# Editing an antibody Fv against Simkania polyketide cyclase

The target is a polyketide cyclase from Simkania: MSIFKWNSEFVVEVEMPLQRVWEYCLDFNNWAKGDKRIEYFSCDTKLDLGAQVKGKIKGRPTFVTILVTNFREYERLDTLTKAPFFKQETTFIIEEMSSEKTKLKQKVHVSSPFTLFMKGFYEKHVTTHKDLFLKGLNS

The starting Fv, with heavy (H:) and light (L:) chains each numbered sequentially: VH: EVKLVESGGGLVKPGGSLKLSCAASGFHIQYTEMSWVRQTADKRLEWVASITSRGTTYYSGSVKGRFTISRDIARNILYLQMSSLRSEDTAMYYCARFVEFRGGFTYWGQGTLVTVSA VL: DVVVTQTPLSLPVSLGDQASISCRSSQSLLDSYGENLLEWYLQKPGQSPKLLIYKATNRFSGVPDRFSGSGSGTDFTLKISRVEAEDLGVYYCFQSLHYPYTFGGGTKLEIK

Modelled complex:
């Protein structure tokens, strides 16, 4: 049995104040734009270290849970998602470059016990979410 | 452009007090970790104190209980209130911005000299 | 507290030589995401310290590629492949994983 590990990263600069970029990153519905499997995300608590964000899976009575594993307000958000047959870790890091310009980095790490045959699926999934996330940020 | 300017250094007697200021421009100190780092005459560097974007404060053991880091977000000024000063507090005091994105102190001021002498 | 030990304390070189500076930490500097929170700074005479290397191996913007950082966990190295006059000064390693943050004792790079 082998475990597949996959990583991706992007860095962008946006012509937007830091607080607006930060608020965009904290809204998990922006993460899943175009994901046909997720109906919505909700969180019953203030978003902070240890918060649990629930994603309703379409057509099933189940939720995916995203755990906030690191939280540095205005600077960094780390999360862990566990689902059957995969684990995903996501990091957002931002930096104010000027009053109207913010630098944003996203890192994604995926692991799965069956990842060799599913690499193309995970790459497409993450790329699609990245593209839609960035499109929404720039609108 | 990012700029940090320290002021308020000077000569003070042991046991005295002094308040340092760091005027920041080109960014908002509210959105980042800000720190004081000092350098003694032997060129050793010592991290002194930090304040996070949320306002949580941390101190080195050598200054805890005697120094207070604070900030005025509206004026974009970082402070270091120093009390019960000792001769070993004599140093050049730097204001520095710790940028999580870069993983380090990417911006430093020019420093302000504090001399504690009888 | 994490103790960071830097060697050598003085490093005389001829221009064009390779230089190597060691930094050893009393605790691992590897965070839960596999990043080593170890930095290298250079302070030239009359200037404030400047960031050279962050997260053990990453050159900061504008830093020449003759500078390289390596190592993981507790043992770290800064190398300069061909020393130039502008590289002279005092080098510091710094750990930013654990409060209180701590600097190494410094290494003076100077012409012999």
């Amino acid at each position: 049995m082998s475990i597949f590990k996959w990583n991706s990263e992007f860095v962008v600069e946006v012509e937007m104040p830091l607080q607006r970029v930060w608020e965009y990153c904290l809204d998990f519905n922006n993460w899943a734009k175009g994901d046909k499997r997720i109906e919505y995300f909700s969180c019953d608590t203030k978003l902070d270290l240890g918060a649990q964000v629930k994603g309703k899976i379409k057509g099933r009575p189940t939720f995916v849970t995203i755990l906030v594993t690191n939280f540095r307000e205005y600077e960094r958000l780390d999360t862990l998602t566990k689902a059957p047959f995969f684990k995903q870790e996501t990091t957002f890091i931002i930096e104010e470059m000027s009053s109207e310009k913010t630098k944003l980095k996203q890192k994604v790490h995926v692991s799965s016990p069956f990842t060799l045959f599913m690499k193309g699926f995970y790459e497409k999934h993450v790329t699609t979410h990245k593209d839609l996330f960035l499109k929404g940020l720039n609108s | 452009e990012v700029k940090l300017v320290e002021s308020g250094g000077g000569l003070v007697k042991p046991g005295g007090s002094l308040k340092l200021s760091c005027a920041a421009s080109g960014f908002h100190i509210q959105y980042t970790e800000m720190s004081w780092v000092r350098q003694t005459a032997d060129k050793r560097l010592e991290w002194v104190a930090s304040i996070t974007s949320r306002g949580t404060t941390y101190y080195s053991g050598s200054v805890k209980g005697r120094f207070t880091i604070s900030r005025d977000i509206a004026r974009n000024i970082l402070y270091l209130q120093m009390s019960s000063l000792r001769s070993e507090d004599t140093a050049m005091y730097y204001c520095a911005r710790f940028v999580e994105f870069r993983g380090g102190f990417t911006y430093w001021g020019q420093g302000t000299l504090v001399t504690v002498s009888a | 507290d994490v103790v960071v030990t830097q060697t050598p304390l003085s490093l005389p070189v001829s221009l064009g030589d390779q230089a190597s500076i060691s930094c050893r930490s009393s605790q691992s500097l590897l965070d839960s995401y596999g990043e080593n929170l170890l930095e290298w700074y250079l302070q030239k005479p009359g200037q404030s310290p400047k960031l050279l290397i962050y997260k053990a191996t990453n050159r900061f913007s504008g830093v020449p590629d003759r500078f390289s950082g390596s190592g993981s966990g507790t043992d770290f190295t800064l190398k300069i492949s061909r020393v130039e006059a502008e590289d002279l000064g005092v080098y510091y390693c710094f750990q930013s994983l654990h409060y209180p943050y701590t600097f190494g004792g410094g290494t003076k790079l100077e012409i012999k």

Every structure here, and every gain, loss or tie, is computed rather than measured.

## Step 1: H:Phe101Glu

Problem: H:Phe101, in CDR-H3, rests against target Ile93, Glu95, Lys103 and Lys105. Is glutamate a favourable change?

Solution: It is predicted to be neutral, so the starting design remains the current lead. Glutamate keeps only the Ile93 contact, suggesting the ring is not essential.

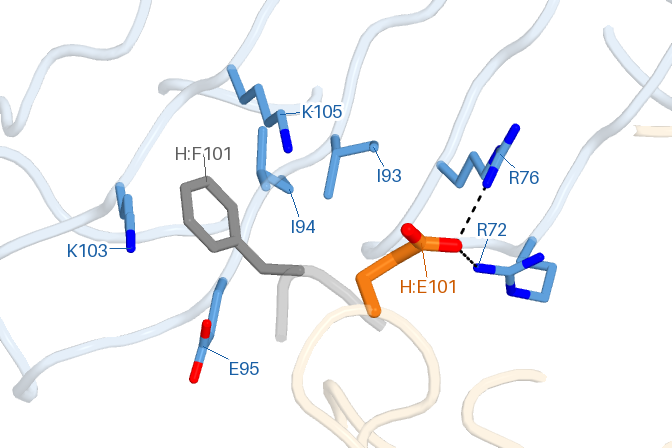
H:Phe101Glu near target Ile93, Glu95, Lys103 and Lys105, with the old side chain gray, the new one orange and target residues blue. Each close-up shows one of several predicted models, with close polar atoms joined by dashes; the text counts only contacts that most of the models share.

## Step 2: H:Val99Thr/H:Phe101Met

Problem: H:Val99 touches target Glu95, and H:Phe101 lies on the Ile93 patch. Would threonine and methionine make the binder better?

Solution: Probably, yes; this becomes the current lead. H:Thr99 still touches Glu95, while H:Met101 keeps the ring's contacts and adds Ile94. A flexible chain may fit these strands better, though either edit could be responsible.

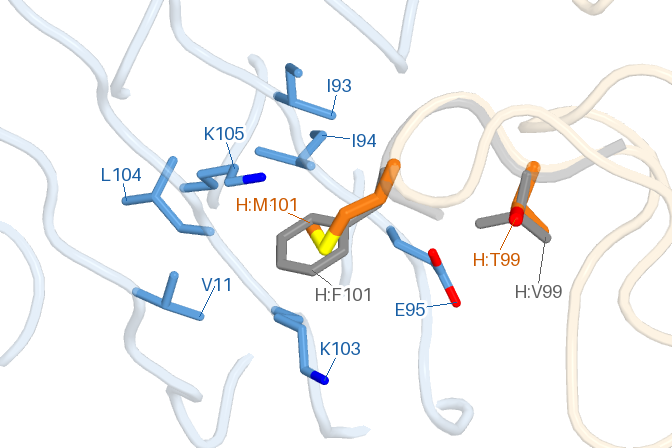
H:Val99Thr/H:Phe101Met with target Ile93, Ile94, Glu95, Lys103 and Lys105.

## Step 3: H:Arg54Trp/H:Arg97His/H:Phe98Leu

Problem: H:Arg54, in CDR-H2, forms salt bridges with target Asp48 and Glu73. H:Arg97 hydrogen-bonds to the target's Glu96 backbone, and H:Phe98 grazes Glu75. Do these edits favour complex formation?

Solution: It is strongly disfavoured in the prediction, and they are dropped. No reliable pose emerges. Losing the arginines' polar contacts is a plausible cause.

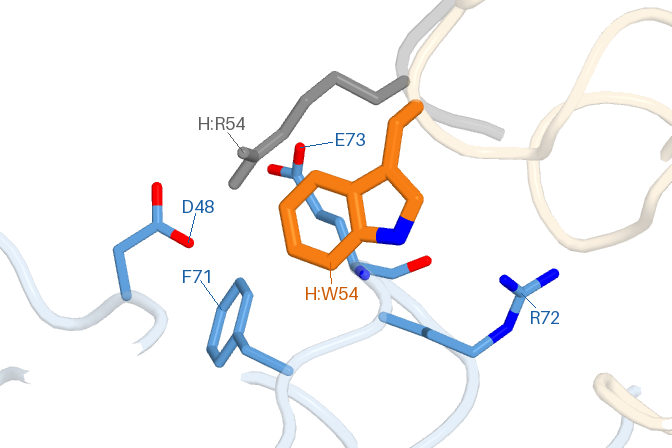
H:Arg54Trp overlaid on the lead's pose, near target Asp48 and Glu73.

## Step 4: H:Met101Tyr

Problem: H:Met101 contacts target Ile93, Ile94, Glu95, Lys103 and Lys105. Would tyrosine lose grip?

Solution: Yes, the predicted grip loosens sharply, so methionine stays. The pose becomes uncertain. Phenylalanine and glutamate were both tolerated earlier, so the trouble may be a rigid ring lengthened by a hydroxyl.

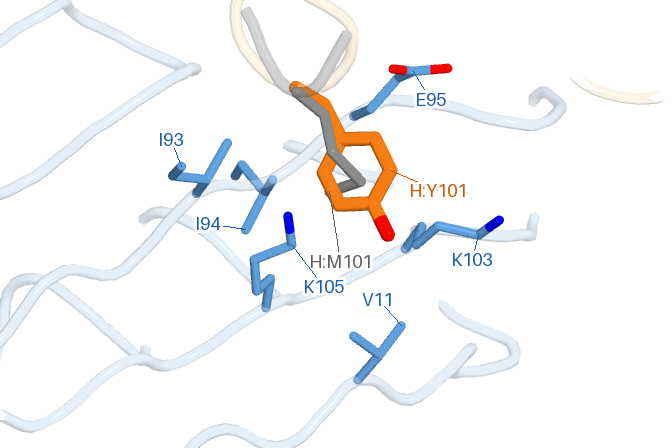
H:Met101Tyr beside target Ile93, Ile94, Glu95, Lys103 and Lys105.

## Step 5: H:Glu33Leu

Problem: H:Glu33, in CDR-H1, forms a salt bridge with target Arg72. Does leucine increase binding, decrease it or leave it unchanged?

Solution: Predicted binding is about unchanged, and the current lead stands. Leucine only brushes target Glu75, so the salt bridge looks dispensable.

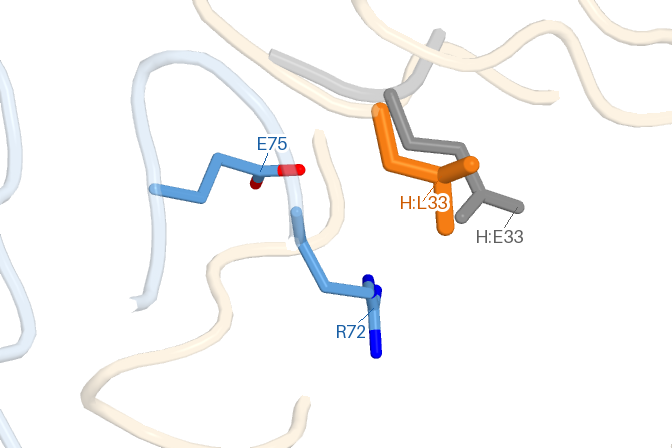
H:Glu33Leu with target Arg72 and Glu75.

## Step 6: H:Thr32Lys/H:Glu33Ile/L:Tyr33Leu

Problem: H:Thr32 grazes target Glu75, and H:Glu33 pairs with Arg72. L:Tyr33, in CDR-L1, hydrogen-bonds to the target's Thr69 backbone and touches Asn70. Do these edits reduce affinity?

Solution: Yes, predicted affinity falls steeply, and none is kept. The complex cannot be placed reliably. Given step 5, losing the Arg72 bridge alone is an unlikely explanation; the added lysine, branched isoleucine or missing tyrosine could each matter.

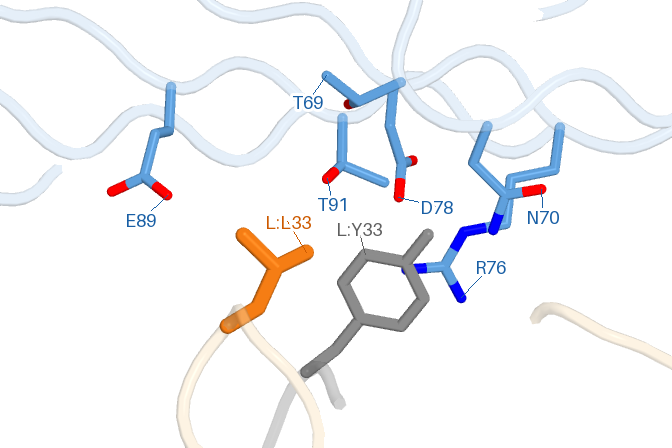
L:Tyr33Leu near target Thr69, Asn70 and Asp78.

## Step 7: H:Arg102Glu

Problem: In the current lead, H:Arg102 sits near target Lys103, another positive charge. Is reversing its charge favourable?

Solution: Yes, the prediction improves, and the edit is carried forward. Relief of that repulsion may help, but H:Glu102 now neighbours the similarly charged target Glu95, so the contacts do not fully explain the gain.

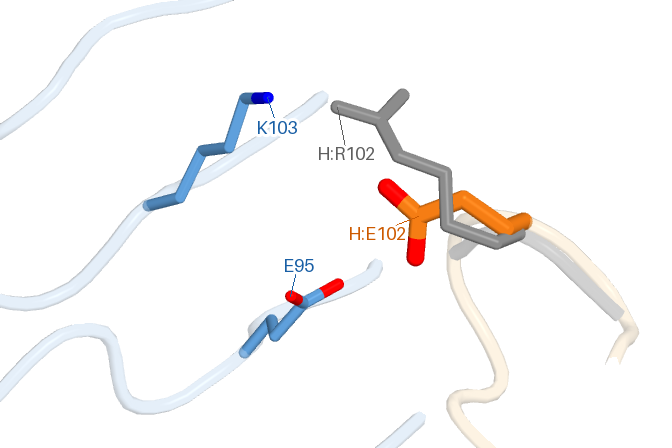
H:Arg102Glu with target Glu95 and Lys103.

## Step 8: H:Tyr31Thr/L:Tyr33Arg

Problem: H:Tyr31 leans on target Leu18 and Tyr74 and hydrogen-bonds to Gln19. L:Tyr33 hydrogen-bonds to target Thr69 and Asn70. Would this pair improve the binder?

Solution: Probably not; it looks worse and is set aside. H:Thr31 keeps the packing partners but trades Gln19 for Glu96. L:Arg33 gains salt bridges to target Asp78 and Glu89, plus hydrogen bonds. These may not repay the cost of shedding water and losing the aromatic rings.

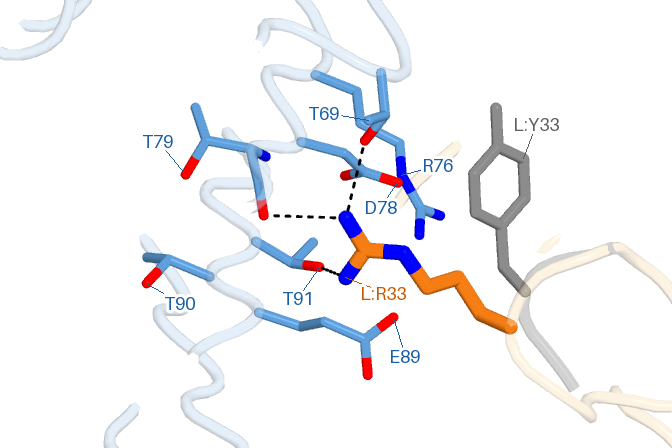
L:Tyr33Arg among target Thr69, Asp78, Thr79, Glu89 and Thr91.

## Step 9: H:Arg54Gly/H:Glu102Tyr/L:Glu35Lys

Problem: H:Arg54 pairs with target Asp48 and Glu73, H:Glu102 lies near Glu95, and L:Glu35 pairs with Lys107. Is complex formation favoured by these edits?

Solution: It is predicted to be heavily disfavoured, so the current lead stays. No pose is trustworthy. Glycine cannot form arginine's salt bridges, and L:Lys35 would face a target lysine; either could contribute.

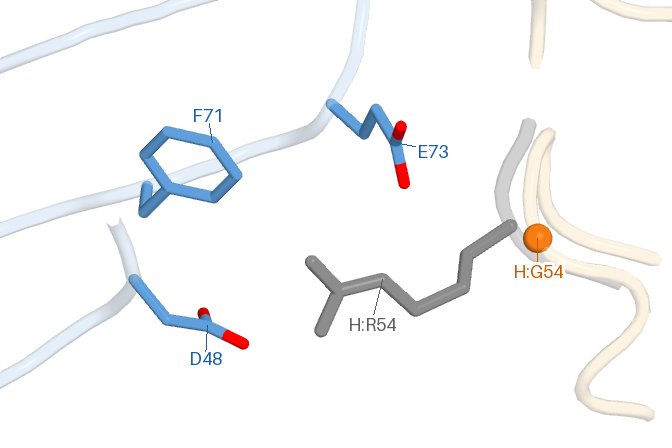
H:Arg54Gly overlaid on the lead's pose, near target Asp48, Phe71 and Glu73.

## Step 10: H:Phe27Thr

Problem: H:Phe27, in CDR-H1, rests against target Glu96. Would threonine loosen the grip?

Solution: Yes, the modelled grip weakens, and phenylalanine stays. Threonine hydrogen-bonds to Glu96, but this apparently cannot replace the ring's packing, which may also support the loop.

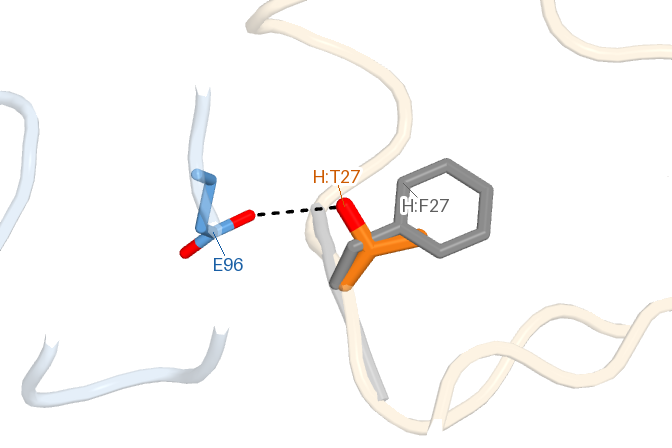
H:Phe27Thr beside target Glu96.

## Step 11: H:Glu100Gln

Problem: H:Glu100, in CDR-H3, forms salt bridges with target Arg72 and Arg76, and touches Ile93 and the negative Glu75. How would you classify glutamine's effect on binding?

Solution: Essentially unchanged in the prediction, so it is not adopted. Glutamine simply lies against Arg72 and Glu75. Losing attraction to the arginines may be offset by losing repulsion from Glu75.

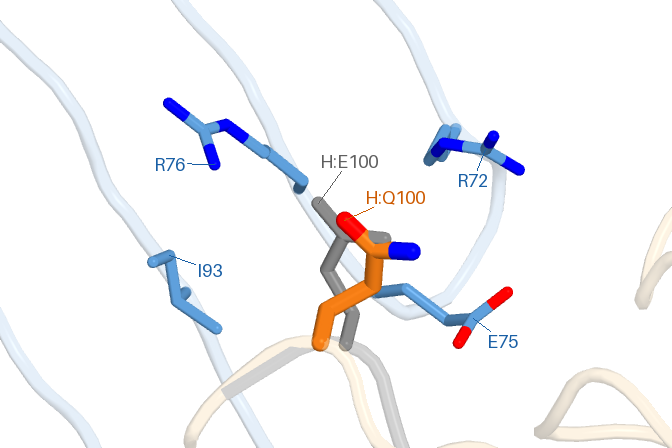
H:Glu100Gln with target Arg72, Glu75, Arg76 and Ile93.

## Step 12: H:Ser53Val/H:Arg97Glu

Problem: H:Ser53 hydrogen-bonds to target Glu75 and the Glu73 backbone, and H:Arg97 to the Glu96 backbone. Do these edits reduce affinity?

Solution: Yes, computed affinity drops a long way, and both are discarded. Valine touches Glu73 and Glu75 without hydrogen bonding, while H:Glu97 makes no lasting contact. Both edits remove hydrogen-bond donors facing an acidic surface, which probably hurts.

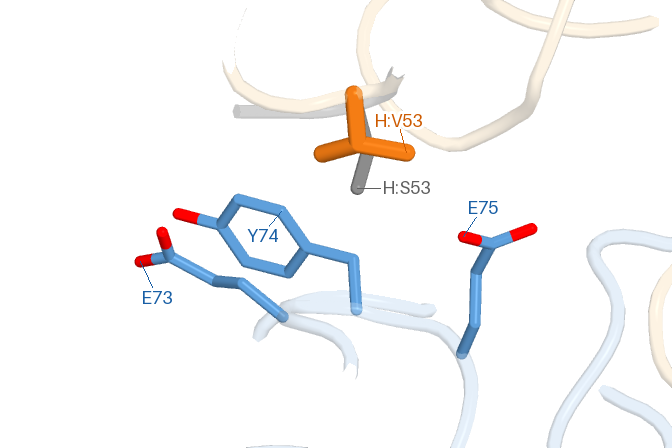
H:Ser53Val near target Glu73, Tyr74 and Glu75.

## Step 13: H:Arg54Asn/H:Glu100His

Problem: H:Arg54 pairs with target Asp48 and Glu73, and H:Glu100 with Arg72 and Arg76. Are asparagine and histidine favourable here?

Solution: No, they are predicted to be unfavourable, and the current lead holds. H:Asn54 has no stable contact, H:His100 only hydrogen-bonds to Arg72, and L:Tyr33 shifts toward target Asp78. Since H:Glu100's charge seemed expendable, suspicion falls on the lost arginine, though histidine may also fit poorly.

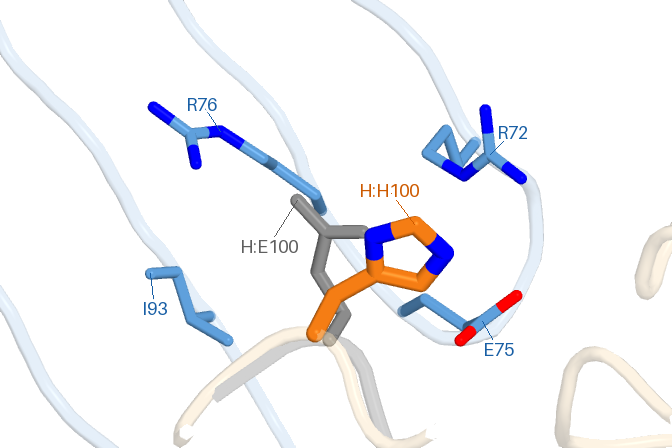
H:Glu100His with target Arg72, Glu75, Arg76 and Ile93.

## Step 14: H:Gly26Ile/H:Ser53Thr/H:Glu100Met

Problem: H:Gly26 skims target Met97 and Ser98, H:Ser53 hydrogen-bonds to Glu73 and Glu75, and H:Glu100 bridges Arg72 and Arg76. Would this combination make the binder better?

Solution: Probably, yes; it becomes the current lead. Isoleucine settles against Ser98, while threonine keeps the Glu73 backbone bond and touches Glu75. Methionine lies across Arg72, Glu75, Arg76 and Ile93, where a neutral chain may suit the mixed charges. No single edit can take the credit.

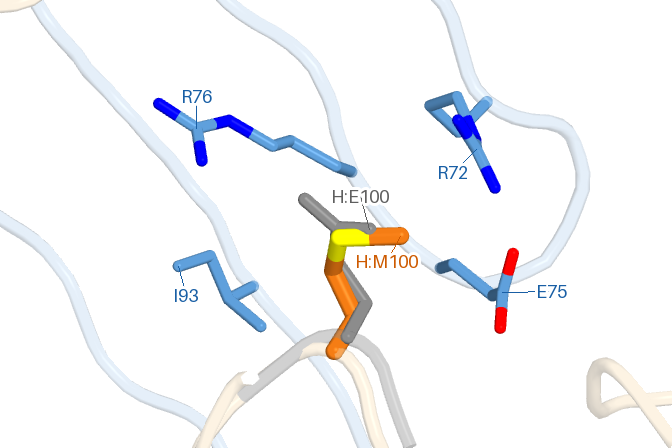
H:Glu100Met among target Arg72, Glu75, Arg76 and Ile93.

## Step 15: H:Phe27Glu/H:Tyr31Asn/H:Arg54Asn

Problem: H:Phe27 touches target Glu96, H:Tyr31 meets Leu18, Gln19 and Tyr74, and H:Arg54 engages Asp48, Phe71 and Glu73. Do these edits favour the complex?

Solution: The prediction strongly disfavours it, and they are dropped. No dependable pose remains. Losing the rings and salt bridges, while placing an acid near Glu96, plausibly adds up.

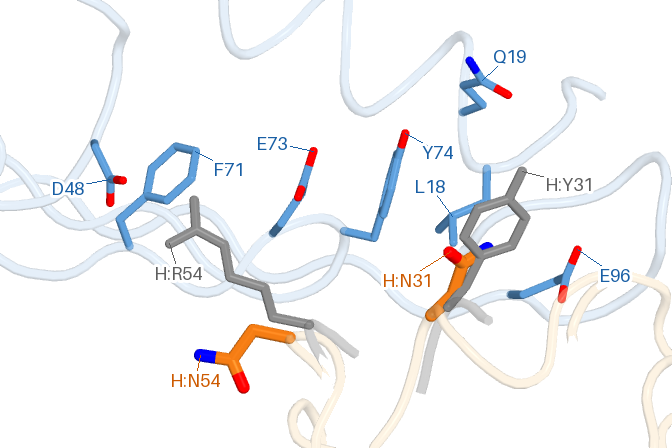
H:Tyr31Asn/H:Arg54Asn with target Leu18, Gln19, Asp48, Glu73 and Tyr74.

## Step 16: H:Tyr31Gly/H:Phe98Ser/H:Tyr107Val

Problem: H:Tyr31 contacts target Leu18, Gln19 and Tyr74. H:Phe98 grazes target Glu75, and H:Tyr107 grazes Glu95 and Met97. Would this variant lose grip?

Solution: Yes, its predicted grip loosens greatly, so the current lead stays. The pose is unresolved. Glycine removes the side chain reaching Leu18 and Gln19, and the other rings may support CDR-H3.

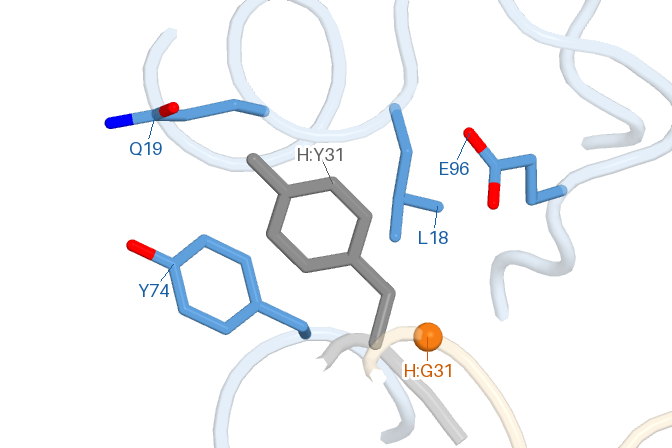
H:Tyr31Gly near target Leu18, Gln19 and Tyr74.

## The final design

The step 14 design is the overall best, predicted to bind far better than the start, with a confidently modelled interface. It carries H:Gly26Ile/H:Ser53Thr/H:Val99Thr/H:Glu100Met/H:Phe101Met/H:Arg102Glu.

Its sequence is: VH: EVKLVESGGGLVKPGGSLKLSCAASIFHIQYTEMSWVRQTADKRLEWVASITTRGTTYYSGSVKGRFTISRDIARNILYLQMSSLRSEDTAMYYCARFTMMEGGFTYWGQGTLVTVSA VL: DVVVTQTPLSLPVSLGDQASISCRSSQSLLDSYGENLLEWYLQKPGQSPKLLIYKATNRFSGVPDRFSGSGSGTDFTLKISRVEAEDLGVYYCFQSLHYPYTFGGGTKLEIK

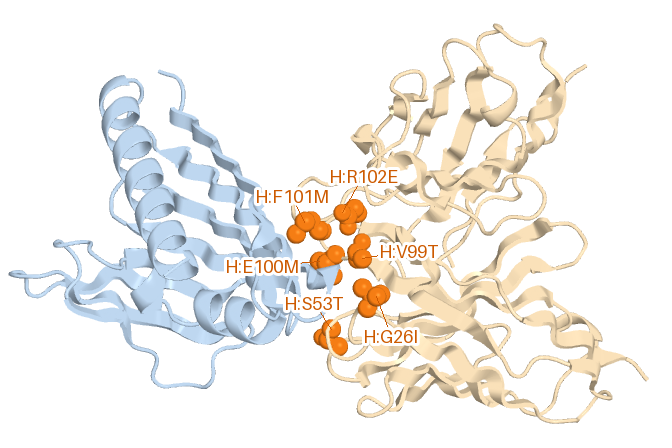
The final complex, with the target pale blue, the binder pale orange and changed side chains as orange spheres.

## What this target wants

The predictions favour flexible, neutral side chains in CDR-H3: H:Met100 across target Arg72, Glu75 and Arg76, and H:Met101 between Ile93, Lys103 and Lys105. They prefer glutamate to arginine at H:102. H:Ile26 and H:Thr99 belong to improved combinations, but their individual value is unknown.

They also favour keeping H:Phe27 against target Glu96, H:Tyr31 against Leu18 and Tyr74, and L:Tyr33 by Thr69. The target's acidic region appears to want donors: H:Arg54 for Asp48 and Glu73, a small hydroxyl side chain at H:53 for the Glu73 backbone, and H:Arg97 for the Glu96 backbone. Apart from H:Phe27, these were only changed alongside other residues.

The predictions argue against tyrosine at H:101, replacing those aromatic rings with smaller residues, and removing those arginines. Salt bridges alone are a poor guide, since those to target Arg72 and Arg76 appear expendable.